The target, a dynein light chain from Echinostomatoidea: MMRDLDGAVGTLRTGKNESIDTDMPLDMQNFILSLCTDATRAFKVEREIASYIKQKMQERYSGHWNCIVGMRFGSALSHEAQRFLHVYFDRFAVIVFQAG

The starting binder, an antibody Fv: VH: QVQLVQSGAEMKKPGASVKVSCKASGYTDDLALVHWVRQAPGQGLEWMGWIVPLNGNPNYAQKFQDWVTMTRDTSINTAYMELRLRSDDTAVYYCARDESVFGSPIITDWGQGTLVTVSS VL: DIQMTQSPSFLSASVGDRVTITCRASQGISNFLAWYQQKPGKAPKLLIYAASKLQRGVPSRFGGSGSGTEFTLTISSLQPEDFATYYCQQDSLLTLTFGPGTKVEIK

Predicted complex (target, then binder):
Amino acid sequence: MMRDLDGAVGTLRTGKNESIDTDMPLDMQNFILSLCTDATRAFKVEREIASYIKQKMQERYSGHWNCIVGMRFGSALSHEAQRFLHVYFDRFAVIVFQAG
Amino acid sequence: QVQLVQSGAEMKKPGASVKVSCKASGYTDDLALVHWVRQAPGQGLEWMGWIVPLNGNPNYAQKFQDWVTMTRDTSINTAYMELRLRSDDTAVYYCARDESVFGSPIITDWGQGTLVTVSS
Amino acid sequence: DIQMTQSPSFLSASVGDRVTITCRASQGISNFLAWYQQKPGKAPKLLIYAASKLQRGVPSRFGGSGSGTEFTLTISSLQPEDFATYYCQQDSLLTLTFGPGTKVEIK
């Protein structure tokens, strides 16, 4: 159970520093960063990390969410307004978005 | 609230192994970690690592890599820490559960501790 | 690994005193720091998390501050039940480290 998400904004565990590219509201960004932390501690495989984040986003915000996790990749995608986040976190690049 | 009950005290010789158990009740968090922390007599706390009960993935502190093994049995909500003992491994061994707050693990629930005494 | 130090190692104080304990990290840890209280024969108890946030049920006389590499725990008016050993603990995502502890005893 998460106790309080409102205070997490000022403290990030980004791997490449300042590398958050997003149009999401701040509370949504903080939730995703918290998910990245929890998933990275619990899982070692990128697919499992992505699956966990996708599942938690769908539980919290409903709709069909997508998550990509890897160390090096290119991407080109379309997304709903205010439903895109790309961050470097620890050793991973993480994309979370909603499309369709 | 999680309650953690550990197995009883053990007396061992150097070279033997010990396996300490930690049974949880009241568990409510799928990704909560189970930490193992030891404390030699009169000394400070030393983090040994964690295990993820959901999937059994361990994460060991570098000092304990290669001589500690952490496992779990989900059917009885029990985590285990197994250590090949050396003469300086006398300590109280704690298991503990965390909560993730703002993406920071905080250790909120501790077992009662298990004294492992190593004597020749 | 990040090394943690605490000062003082030991202090003697009276009921009602203001007590300050310092914790230092060998490199920056943002605000990923917690404080624990431990009484003899007991497991540690969480007091402060995220450097400055008070855990539920902890008296308001306890406070934490700092970020980066230097952190403090303050007890504004020491009570009889506060004589204990205090540990800081850092979290660097995949590694946790406790400080060596500060013992607070009755003067």

Binder residues carry H: for the heavy chain or L: for the light chain, while target residues have no prefix. Numbering is sequential along each chain rather than following an antibody scheme. All structures and binding changes here are computed, not measured.

The site centres on a target helix bearing Thr37, Asp38, Arg41 and Ala42. At the start, H:Leu31 and H:Val52 rest against Ala42, H:Trp50 and H:Pro105 lie against Arg41, and H:Ser100 hydrogen-bonds to Asp38. L:Asp91 forms salt bridges with Arg13 and Arg41. Each mutant is built from the best design so far, called the parent, and compared with it.

Does H:Ser100→Asn + H:Gly103→Leu + L:Phe32→Lys + L:Asp91→Phe give a binder at least as good as the parent?

Result: No, it is predicted to fall far short. The mutant has no reliable pose, so only the parent's contacts offer clues. Removing the charge of L:Asp91 forfeits two salt bridges, and lysine at L:32 could repel Arg13, though neither swap is tested alone.

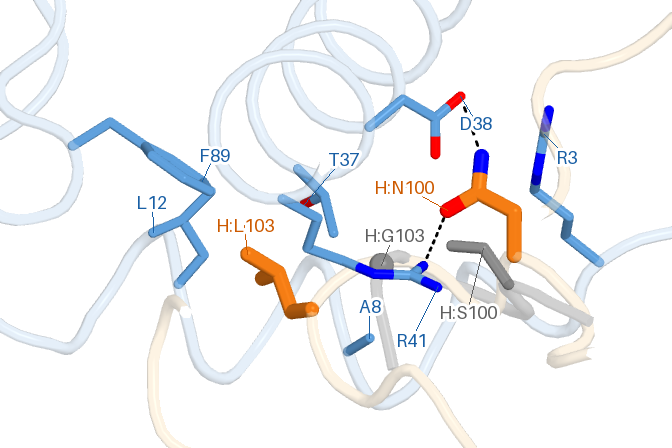
H:Gly103→Leu and H:Ser100→Asn near Thr37, Asp38 and Arg41, with old side chains gray, new ones orange and target residues blue. Dashes in these pictures mark polar contacts in a single prediction; only those that persist from model to model count as bonds in the text.

Should you worry that H:Gly103→Gln + L:Ser92→Asn might harm binding?

Result: Yes, predicted binding is much worse, and no dependable complex emerges. In the parent, L:Ser92 only grazes Arg13, whereas the backbone of H:Gly103 hydrogen-bonds to it. Glycine allows close approaches and unusual backbone angles, which glutamine may deny this CDR-H3 loop.

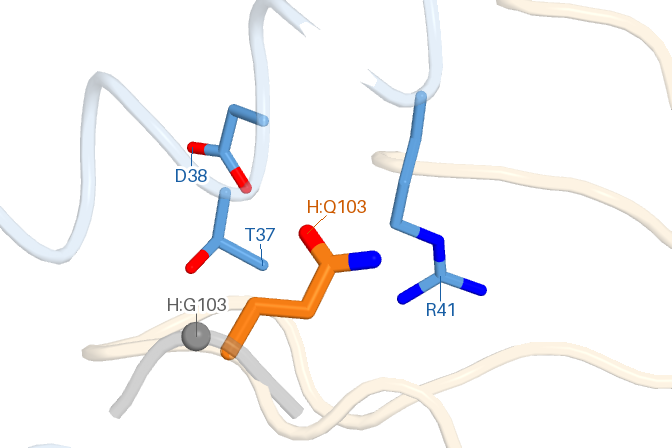
H:Gly103→Gln with target Thr37, Asp38 and Arg41.

With H:Leu33→Phe + L:Lys53→Phe in the binder, would the complex be more or less stable?

Result: More stable, by prediction, and this mutant becomes the parent. H:Leu33 hardly reaches Arg41, but the larger phenylalanine lies against Asp38, Arg41 and Ala42. L:53 goes from brushing Gly7 to having no lasting contact, which suggests, without proving, that the heavy-chain swap matters more. Arg41 also trades its bonds with L:Asp91 and L:Leu93 for a salt bridge with H:Asp98, while H:Ser100 and H:Gly103 reach Ser34.

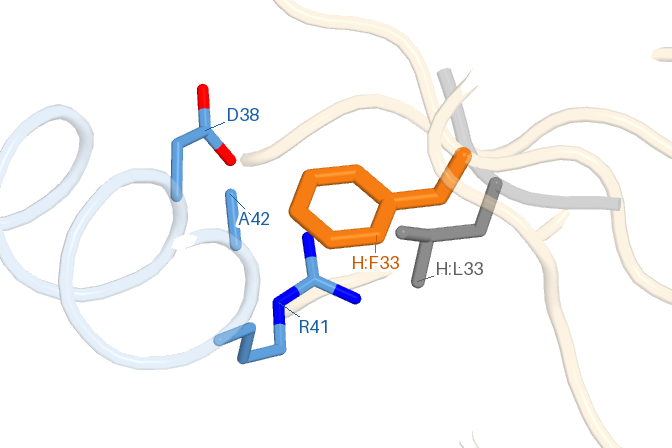
H:Leu33→Phe beside target Asp38, Arg41 and Ala42.

Would you expect H:Phe33→Tyr + H:His35→Arg + H:Asn55→Ser + H:Asp98→Pro to loosen the binder's hold?

Result: Yes, the modelled hold loosens greatly, leaving the pose uncertain. Proline cannot keep the salt bridge from H:Asp98 to Arg41, and arginine at H:35 brings a like charge toward that same residue. The packing of H:Phe33 and the hydrogen bond from H:Asn55 to the Ala42 backbone may also suffer.

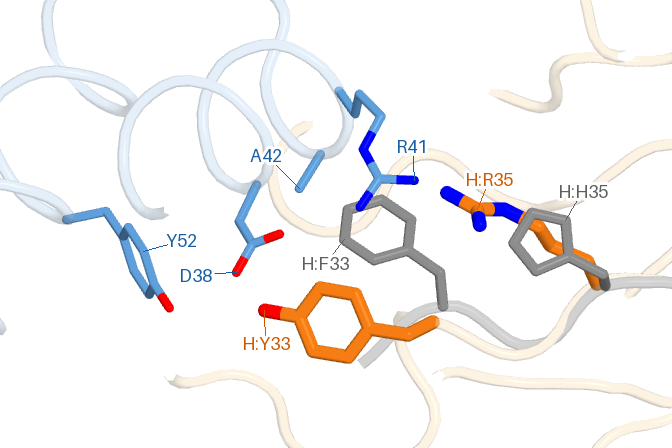
H:Phe33→Tyr and H:His35→Arg, laid onto the parent's pose near Asp38, Arg41, Ala42 and Tyr52.

Can H:Leu31→Arg + H:Gly103→Ser + L:Phe32→Ile + L:Leu93→Phe match or beat the parent?

Result: No, it is predicted to be far weaker, with no trustworthy placement. All four positions touch the target in the parent. H:Leu31 covers Asp38, Ala42 and Tyr52, the H:Gly103 backbone bonds to Arg13, Ser34 and Thr37, and both light-chain residues lean on Arg13. The damage could come from any of them.

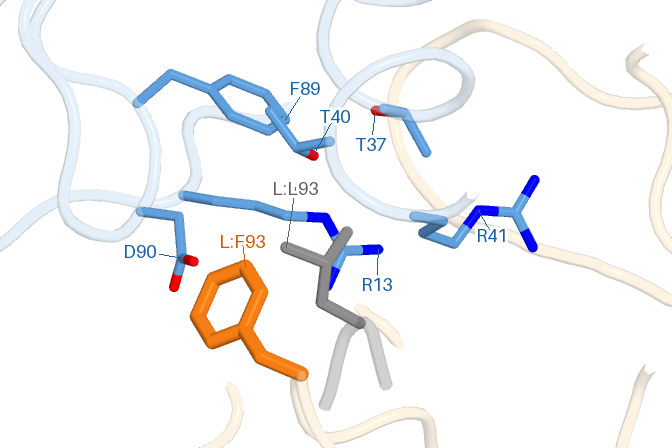
L:Leu93→Phe, overlaid on the parent's pose among Arg13, Thr37, Arg41, Phe89 and Asp90.

Is there reason to fear for binding with H:Asp30→Trp + H:Ser104→Val?

Result: Yes, binding is predicted to worsen. The salt bridge from H:Asp30 to Lys56 gives way to a glancing touch by the uncharged tryptophan. H:104, previously in faint contact, now packs against Leu12, and the shifted pose adds contacts for H:Leu54 and H:Phe102. However, H:Leu31 leaves Asp38, Ala42 and Tyr52, and the losses apparently outweigh the gains.

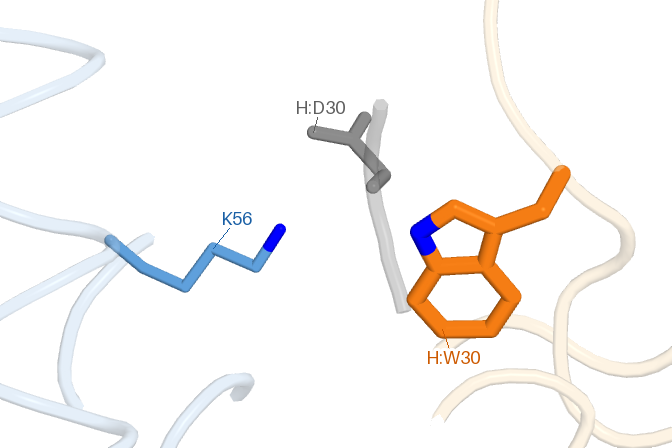
H:Asp30→Trp beside target Lys56, with the parent laid onto the mutant's pose.

Would H:Phe102→Leu + H:Pro105→Ser + L:Leu93→Gly + L:Leu94→Tyr make the complex more or less stable?

Result: Much less stable in the prediction, which settles on no clear pose. The parent's H:Phe102 touches Leu5, Gly10 and Asn30, and the other three residues all lie against Arg41. Losing an aromatic ring and a rigid proline together may leave CDR-H3 both less well packed and more flexible.

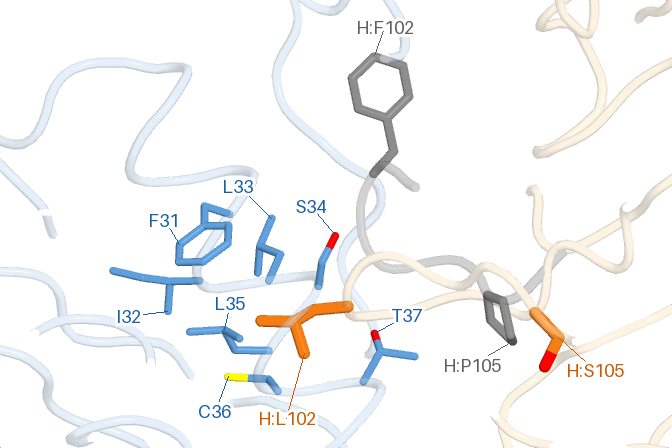
H:Phe102→Leu and H:Pro105→Ser, placed on the parent's pose along target Phe31 to Thr37.

Is H:Ser104→Trp + L:Leu93→Ile likely to weaken the grip on the target?

Result: Yes, the computed grip weakens. L:Leu93 reaches Arg13, Thr37, Arg41, Phe89 and Asp90, but isoleucine, which branches closer to the backbone, keeps only Arg41. Tryptophan at H:104 adds little, merely skimming Arg13, and H:Gly103 loses its hydrogen bond to that arginine. In this parent, the reduced contact around Arg13 is a plausible cause.

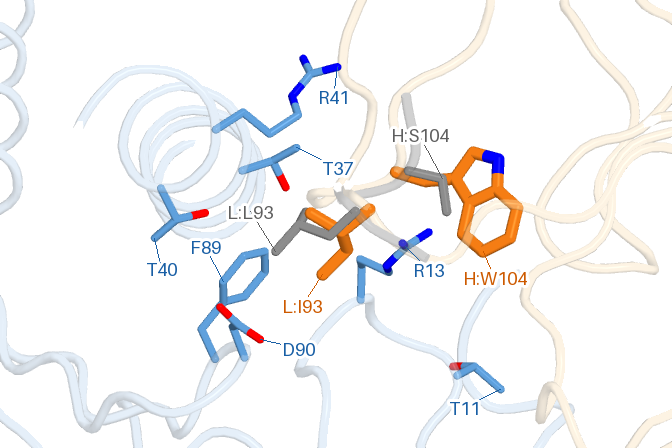
L:Leu93→Ile and H:Ser104→Trp with target Arg13, Thr37, Arg41, Phe89 and Asp90.

If the parent sets the bar, does H:Leu31→Arg + L:Leu93→Val clear it?

Result: No, predicted binding falls well below it, and the mutant cannot be placed with confidence. Valine branches like isoleucine and may give up similar contacts. Arginine at H:31 puts a long, charged side chain where leucine fits against Ala42 and Tyr52, and nearby Asp38 evidently does not rescue the pair.

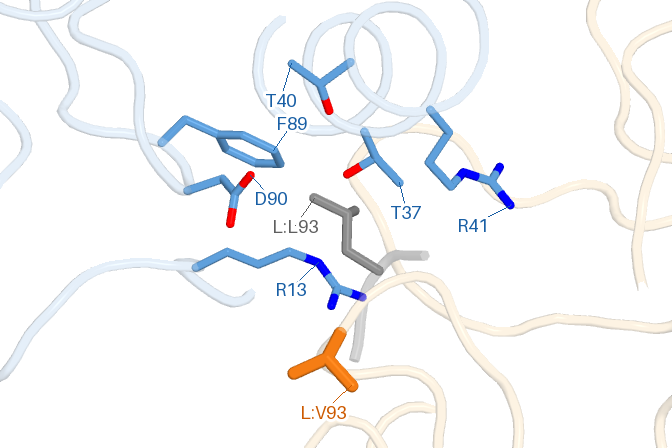
L:Leu93→Val, laid onto the parent's pose near Arg13, Arg41, Phe89 and Asp90.

Should the swaps H:Val52→Arg + H:Glu99→Gly make you uneasy about binding?

Result: Yes, a large loss is predicted, with no reliable pose. Compact H:Val52 sits against Ala42, where arginine may be too bulky. Glycine at H:99 removes the carboxylate that forms a salt bridge with Arg3. Either change, or both, could be responsible.

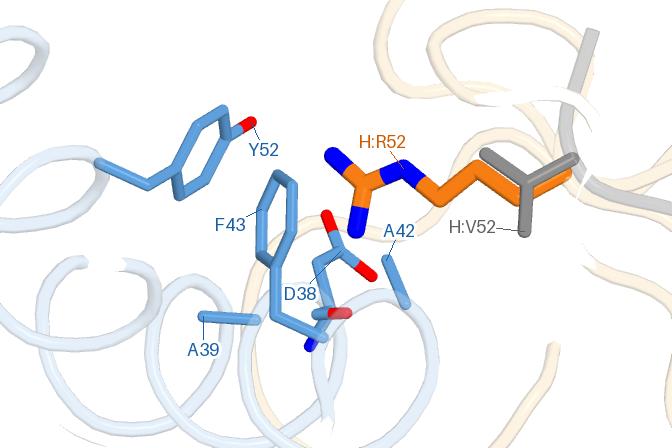
H:Val52→Arg, overlaid on the parent's pose near Asp38, Ala42, Phe43 and Tyr52.

If H:Leu31→Val + H:Phe33→Tyr + H:Ser104→Val + L:Tyr49→Phe goes in, does the complex gain or lose stability?

Result: It is predicted to lose a great deal, and its geometry is left in doubt. Modest as the swaps look, they shorten H:31 and add a hydroxyl at H:33, both against Asp38 and Ala42. They also alter framework residue L:Tyr49, which touches Arg3, and the lightly engaged H:Ser104. Several small misfits may add up.

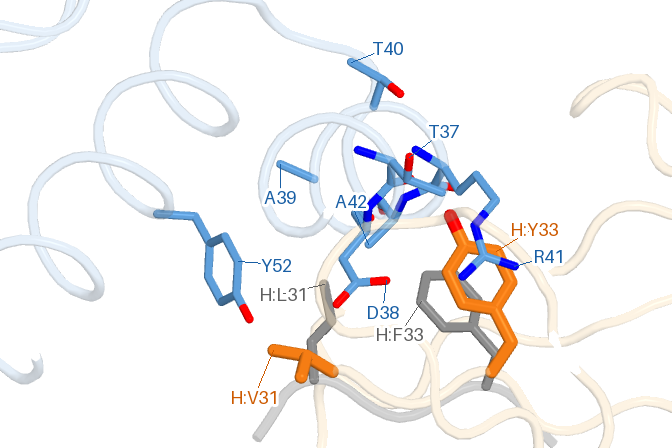
H:Phe33→Tyr and H:Leu31→Val, placed on the parent's pose beside Asp38, Arg41, Ala42 and Tyr52.

Would you expect the hold to slacken with H:Phe33→Thr + H:Asn55→Val + H:Ser100→Lys + H:Ser104→Trp?

Result: No, it is predicted to tighten, and this mutant becomes the parent. Where H:Ser100 hydrogen-bonds to Asp38 and Arg41, lysine stretches along Ser34 and Thr37 and forms a salt bridge with Asp38, despite the like charge of Arg41 close by. H:Thr33 trades ring packing for a hydrogen bond to Arg41. H:Val55 trades a bond to the Ala42 backbone for nonpolar contact with Phe43, while H:Trp104 only brushes Leu12.

The pose shifts too. H:Gly103, L:Phe32 and L:Asp91 release Arg13, and H:Phe102 settles among Leu5, Val9, Leu12, Leu26, Gln29, Asn30 and Leu33. Burying that ring probably helps, but no single swap can take the credit.

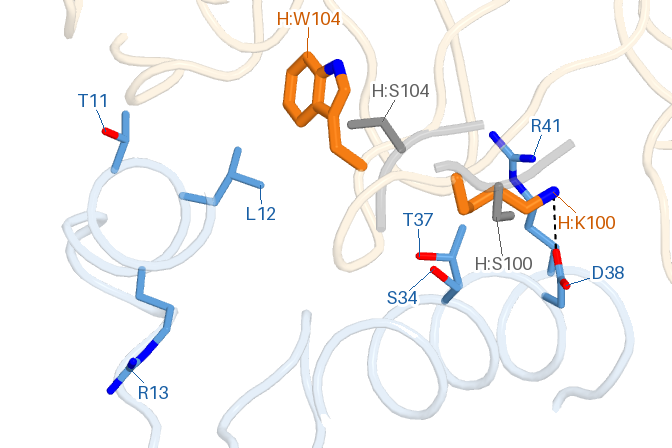
H:Ser100→Lys and H:Ser104→Trp with target Leu12, Ser34, Thr37, Asp38 and Arg41.

Is the mutant H:Phe102→Tyr + H:Pro105→Leu + L:Phe53→Asn + L:Leu94→Tyr at least as good as this parent?

Result: No, it is predicted to be far poorer. In a shifted pose, H:Tyr102 leaves the largely nonpolar pocket and lies against Asp4, perhaps because its hydroxyl is costly to bury. L:53 loses Ala8 and Thr11, H:Leu31 loses Tyr52, and H:Thr33 loses its bond to Arg41. H:Leu105 still touches Thr37 and Arg41, and L:Tyr94 makes firmer contact with Lys44, but these do not make up the difference.

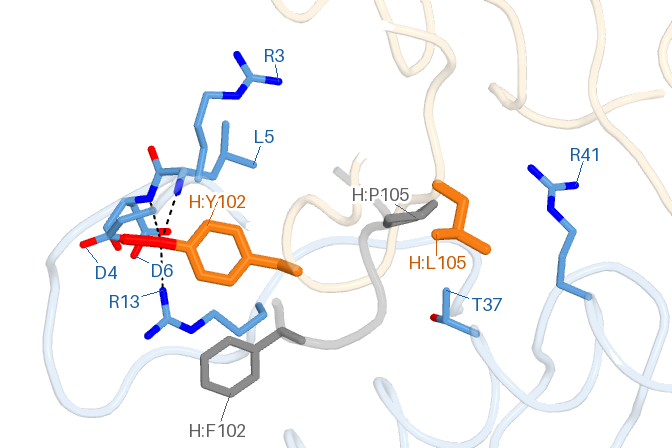
H:Phe102→Tyr and H:Pro105→Leu with target Asp4, Leu5, Thr37 and Arg41.

Should you be concerned that H:Leu31→Thr + H:Gly103→Asp + L:Ser30→Thr + L:Phe32→Arg might spoil binding?

Result: Yes, expected binding drops sharply, and no convincing pose remains. The two light-chain residues scarcely meet the target in the parent, so suspicion falls on the heavy chain. Threonine offers Ala42 and Tyr52 less nonpolar surface, and aspartate adds bulk and charge where the H:Gly103 backbone bonds to Ser34 and Thr37.

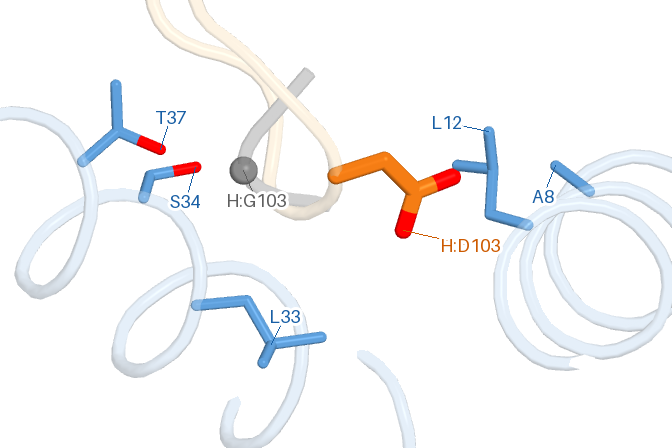
H:Gly103→Asp, laid onto the parent's pose near Leu12, Leu33, Ser34 and Thr37.

Does H:Phe102→His + H:Gly103→Asp leave the complex more stable or less?

Result: Far less stable, as computed, with an unresolved pose. Histidine keeps a ring at H:102, but a smaller and more polar one that probably suits the leucine-rich pocket poorly. Because the neighbouring glycine changes as well, histidine's own effect is unknown.

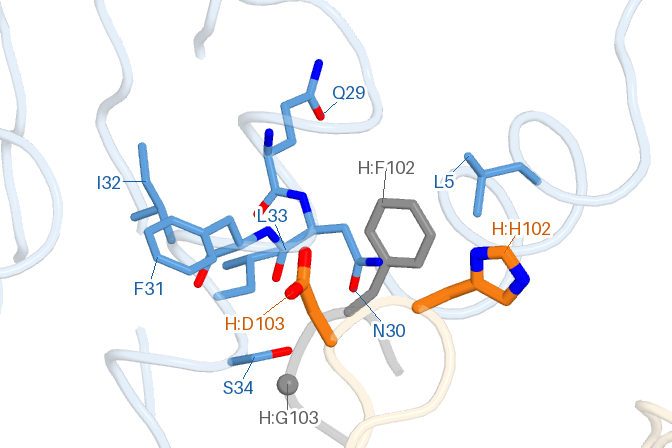
H:Phe102→His and H:Gly103→Asp, overlaid on the parent's pose near Leu5, Asn30, Leu33 and Ser34.

Would H:Asp29→Glu + H:Pro105→Phe loosen the binder's grip?

Result: Yes, the predicted grip is much looser, and the binder finds no dependable position. H:Asp29 has no persistent target contact, so the proline swap is the likelier cause. H:Pro105 fits against Thr37 and Arg41 and restricts the loop's backbone, which phenylalanine cannot do in the same way.

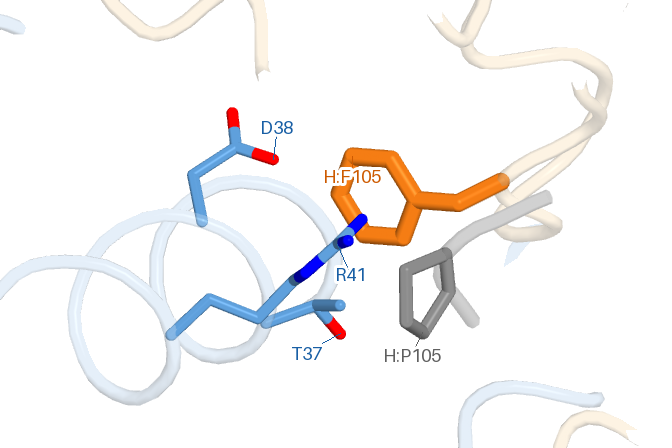
H:Pro105→Phe beside target Thr37, Asp38 and Arg41.

Does H:Trp50→Arg + H:Pro105→Val measure up to the parent?

Result: No, it falls far short in predicted binding, without a credible pose. Both original residues lie against Arg41. Arginine at H:50 would replace an aromatic face, a good partner for a cation, with a repelling charge. Valine is close to proline in size but lacks its backbone constraint.

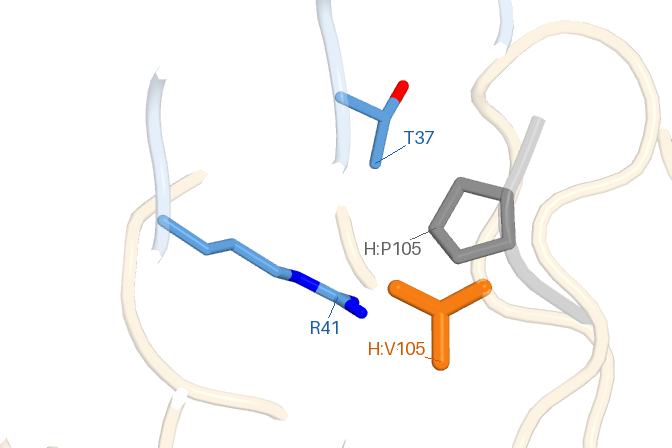
H:Pro105→Val, placed on the parent's pose next to Thr37 and Arg41.

Need you worry about binding with H:Trp104→Ser + L:Asn31→Lys + L:Phe53→Asn + L:Leu93→Gly?

Result: No, predicted binding stays about the same, and the parent is kept. H:104 has little contact to lose. As the pose shifts, however, L:31 loses its bond to the Thr11 backbone, L:53 leaves Ala8 and Thr11, L:93 gives up Arg41, Phe89 and Asp90, and L:Asp91 loses its salt bridge with Arg41. The contacts do not explain this tolerance, though it suggests that the heavy chain now carries the interface.

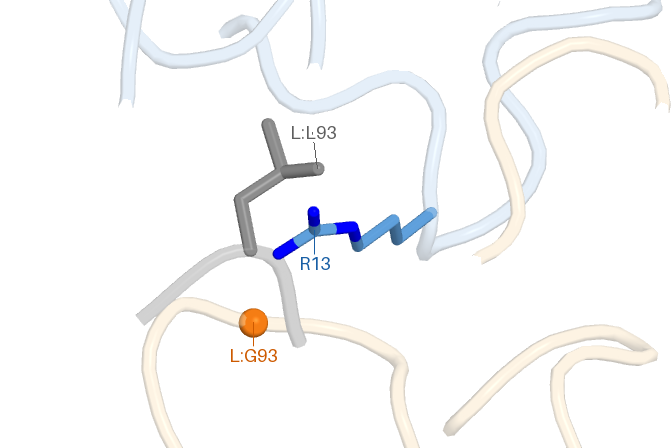
L:Leu93→Gly near target Arg13, with the parent laid onto the mutant's pose.

The best design overall carries H:Leu33→Thr + H:Asn55→Val + H:Ser100→Lys + H:Ser104→Trp + L:Lys53→Phe. It is predicted to bind far better than the start, with a confidently modelled interface.

Its sequence: VH: QVQLVQSGAEMKKPGASVKVSCKASGYTDDLATVHWVRQAPGQGLEWMGWIVPLVGNPNYAQKFQDWVTMTRDTSINTAYMELRLRSDDTAVYYCARDEKVFGWPIITDWGQGTLVTVSS VL: DIQMTQSPSFLSASVGDRVTITCRASQGISNFLAWYQQKPGKAPKLLIYAASFLQRGVPSRFGGSGSGTEFTLTISSLQPEDFATYYCQQDSLLTLTFGPGTKVEIK

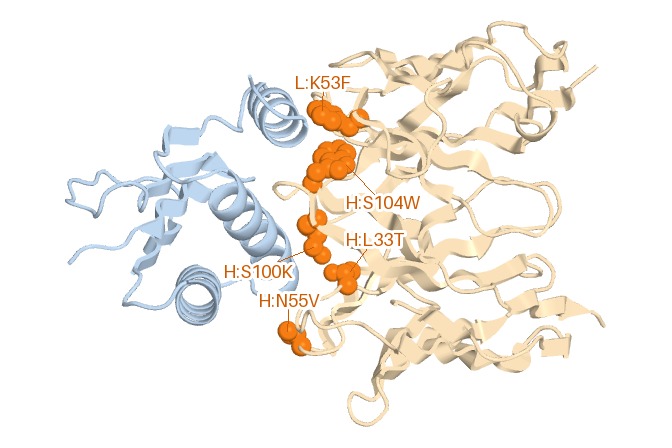
The whole final complex, with the target pale blue, the binder pale orange and side chains that differ from the start as orange spheres.

For this target, the predictions favor a CDR-H3 with phenylalanine at H:102 for the nonpolar pocket, glycine at H:103 for backbone bonds to Ser34 and Thr37, and proline at H:105 against Thr37 and Arg41. Every mutant that alters one of these fares far worse, although always in company with other swaps.

Around that core, they favor complementary charges: lysine at H:100 for Asp38, aspartate at H:30 for Lys56, and aspartate at H:98 for Arg41, which also meets the ring of H:Trp50 and a hydrogen bond from H:Thr33. Aliphatic side chains, leucine at H:31 and valine at H:52 and H:55, suit the patch formed by Ala42, Phe43 and Tyr52. With these in place, H:104, L:31, L:53 and L:93 appear more forgiving. The predictions argue against polar rings at H:102, any side chain at H:103, giving up the proline at H:105, and arginine at the heavy-chain positions facing Arg41 and Ala42.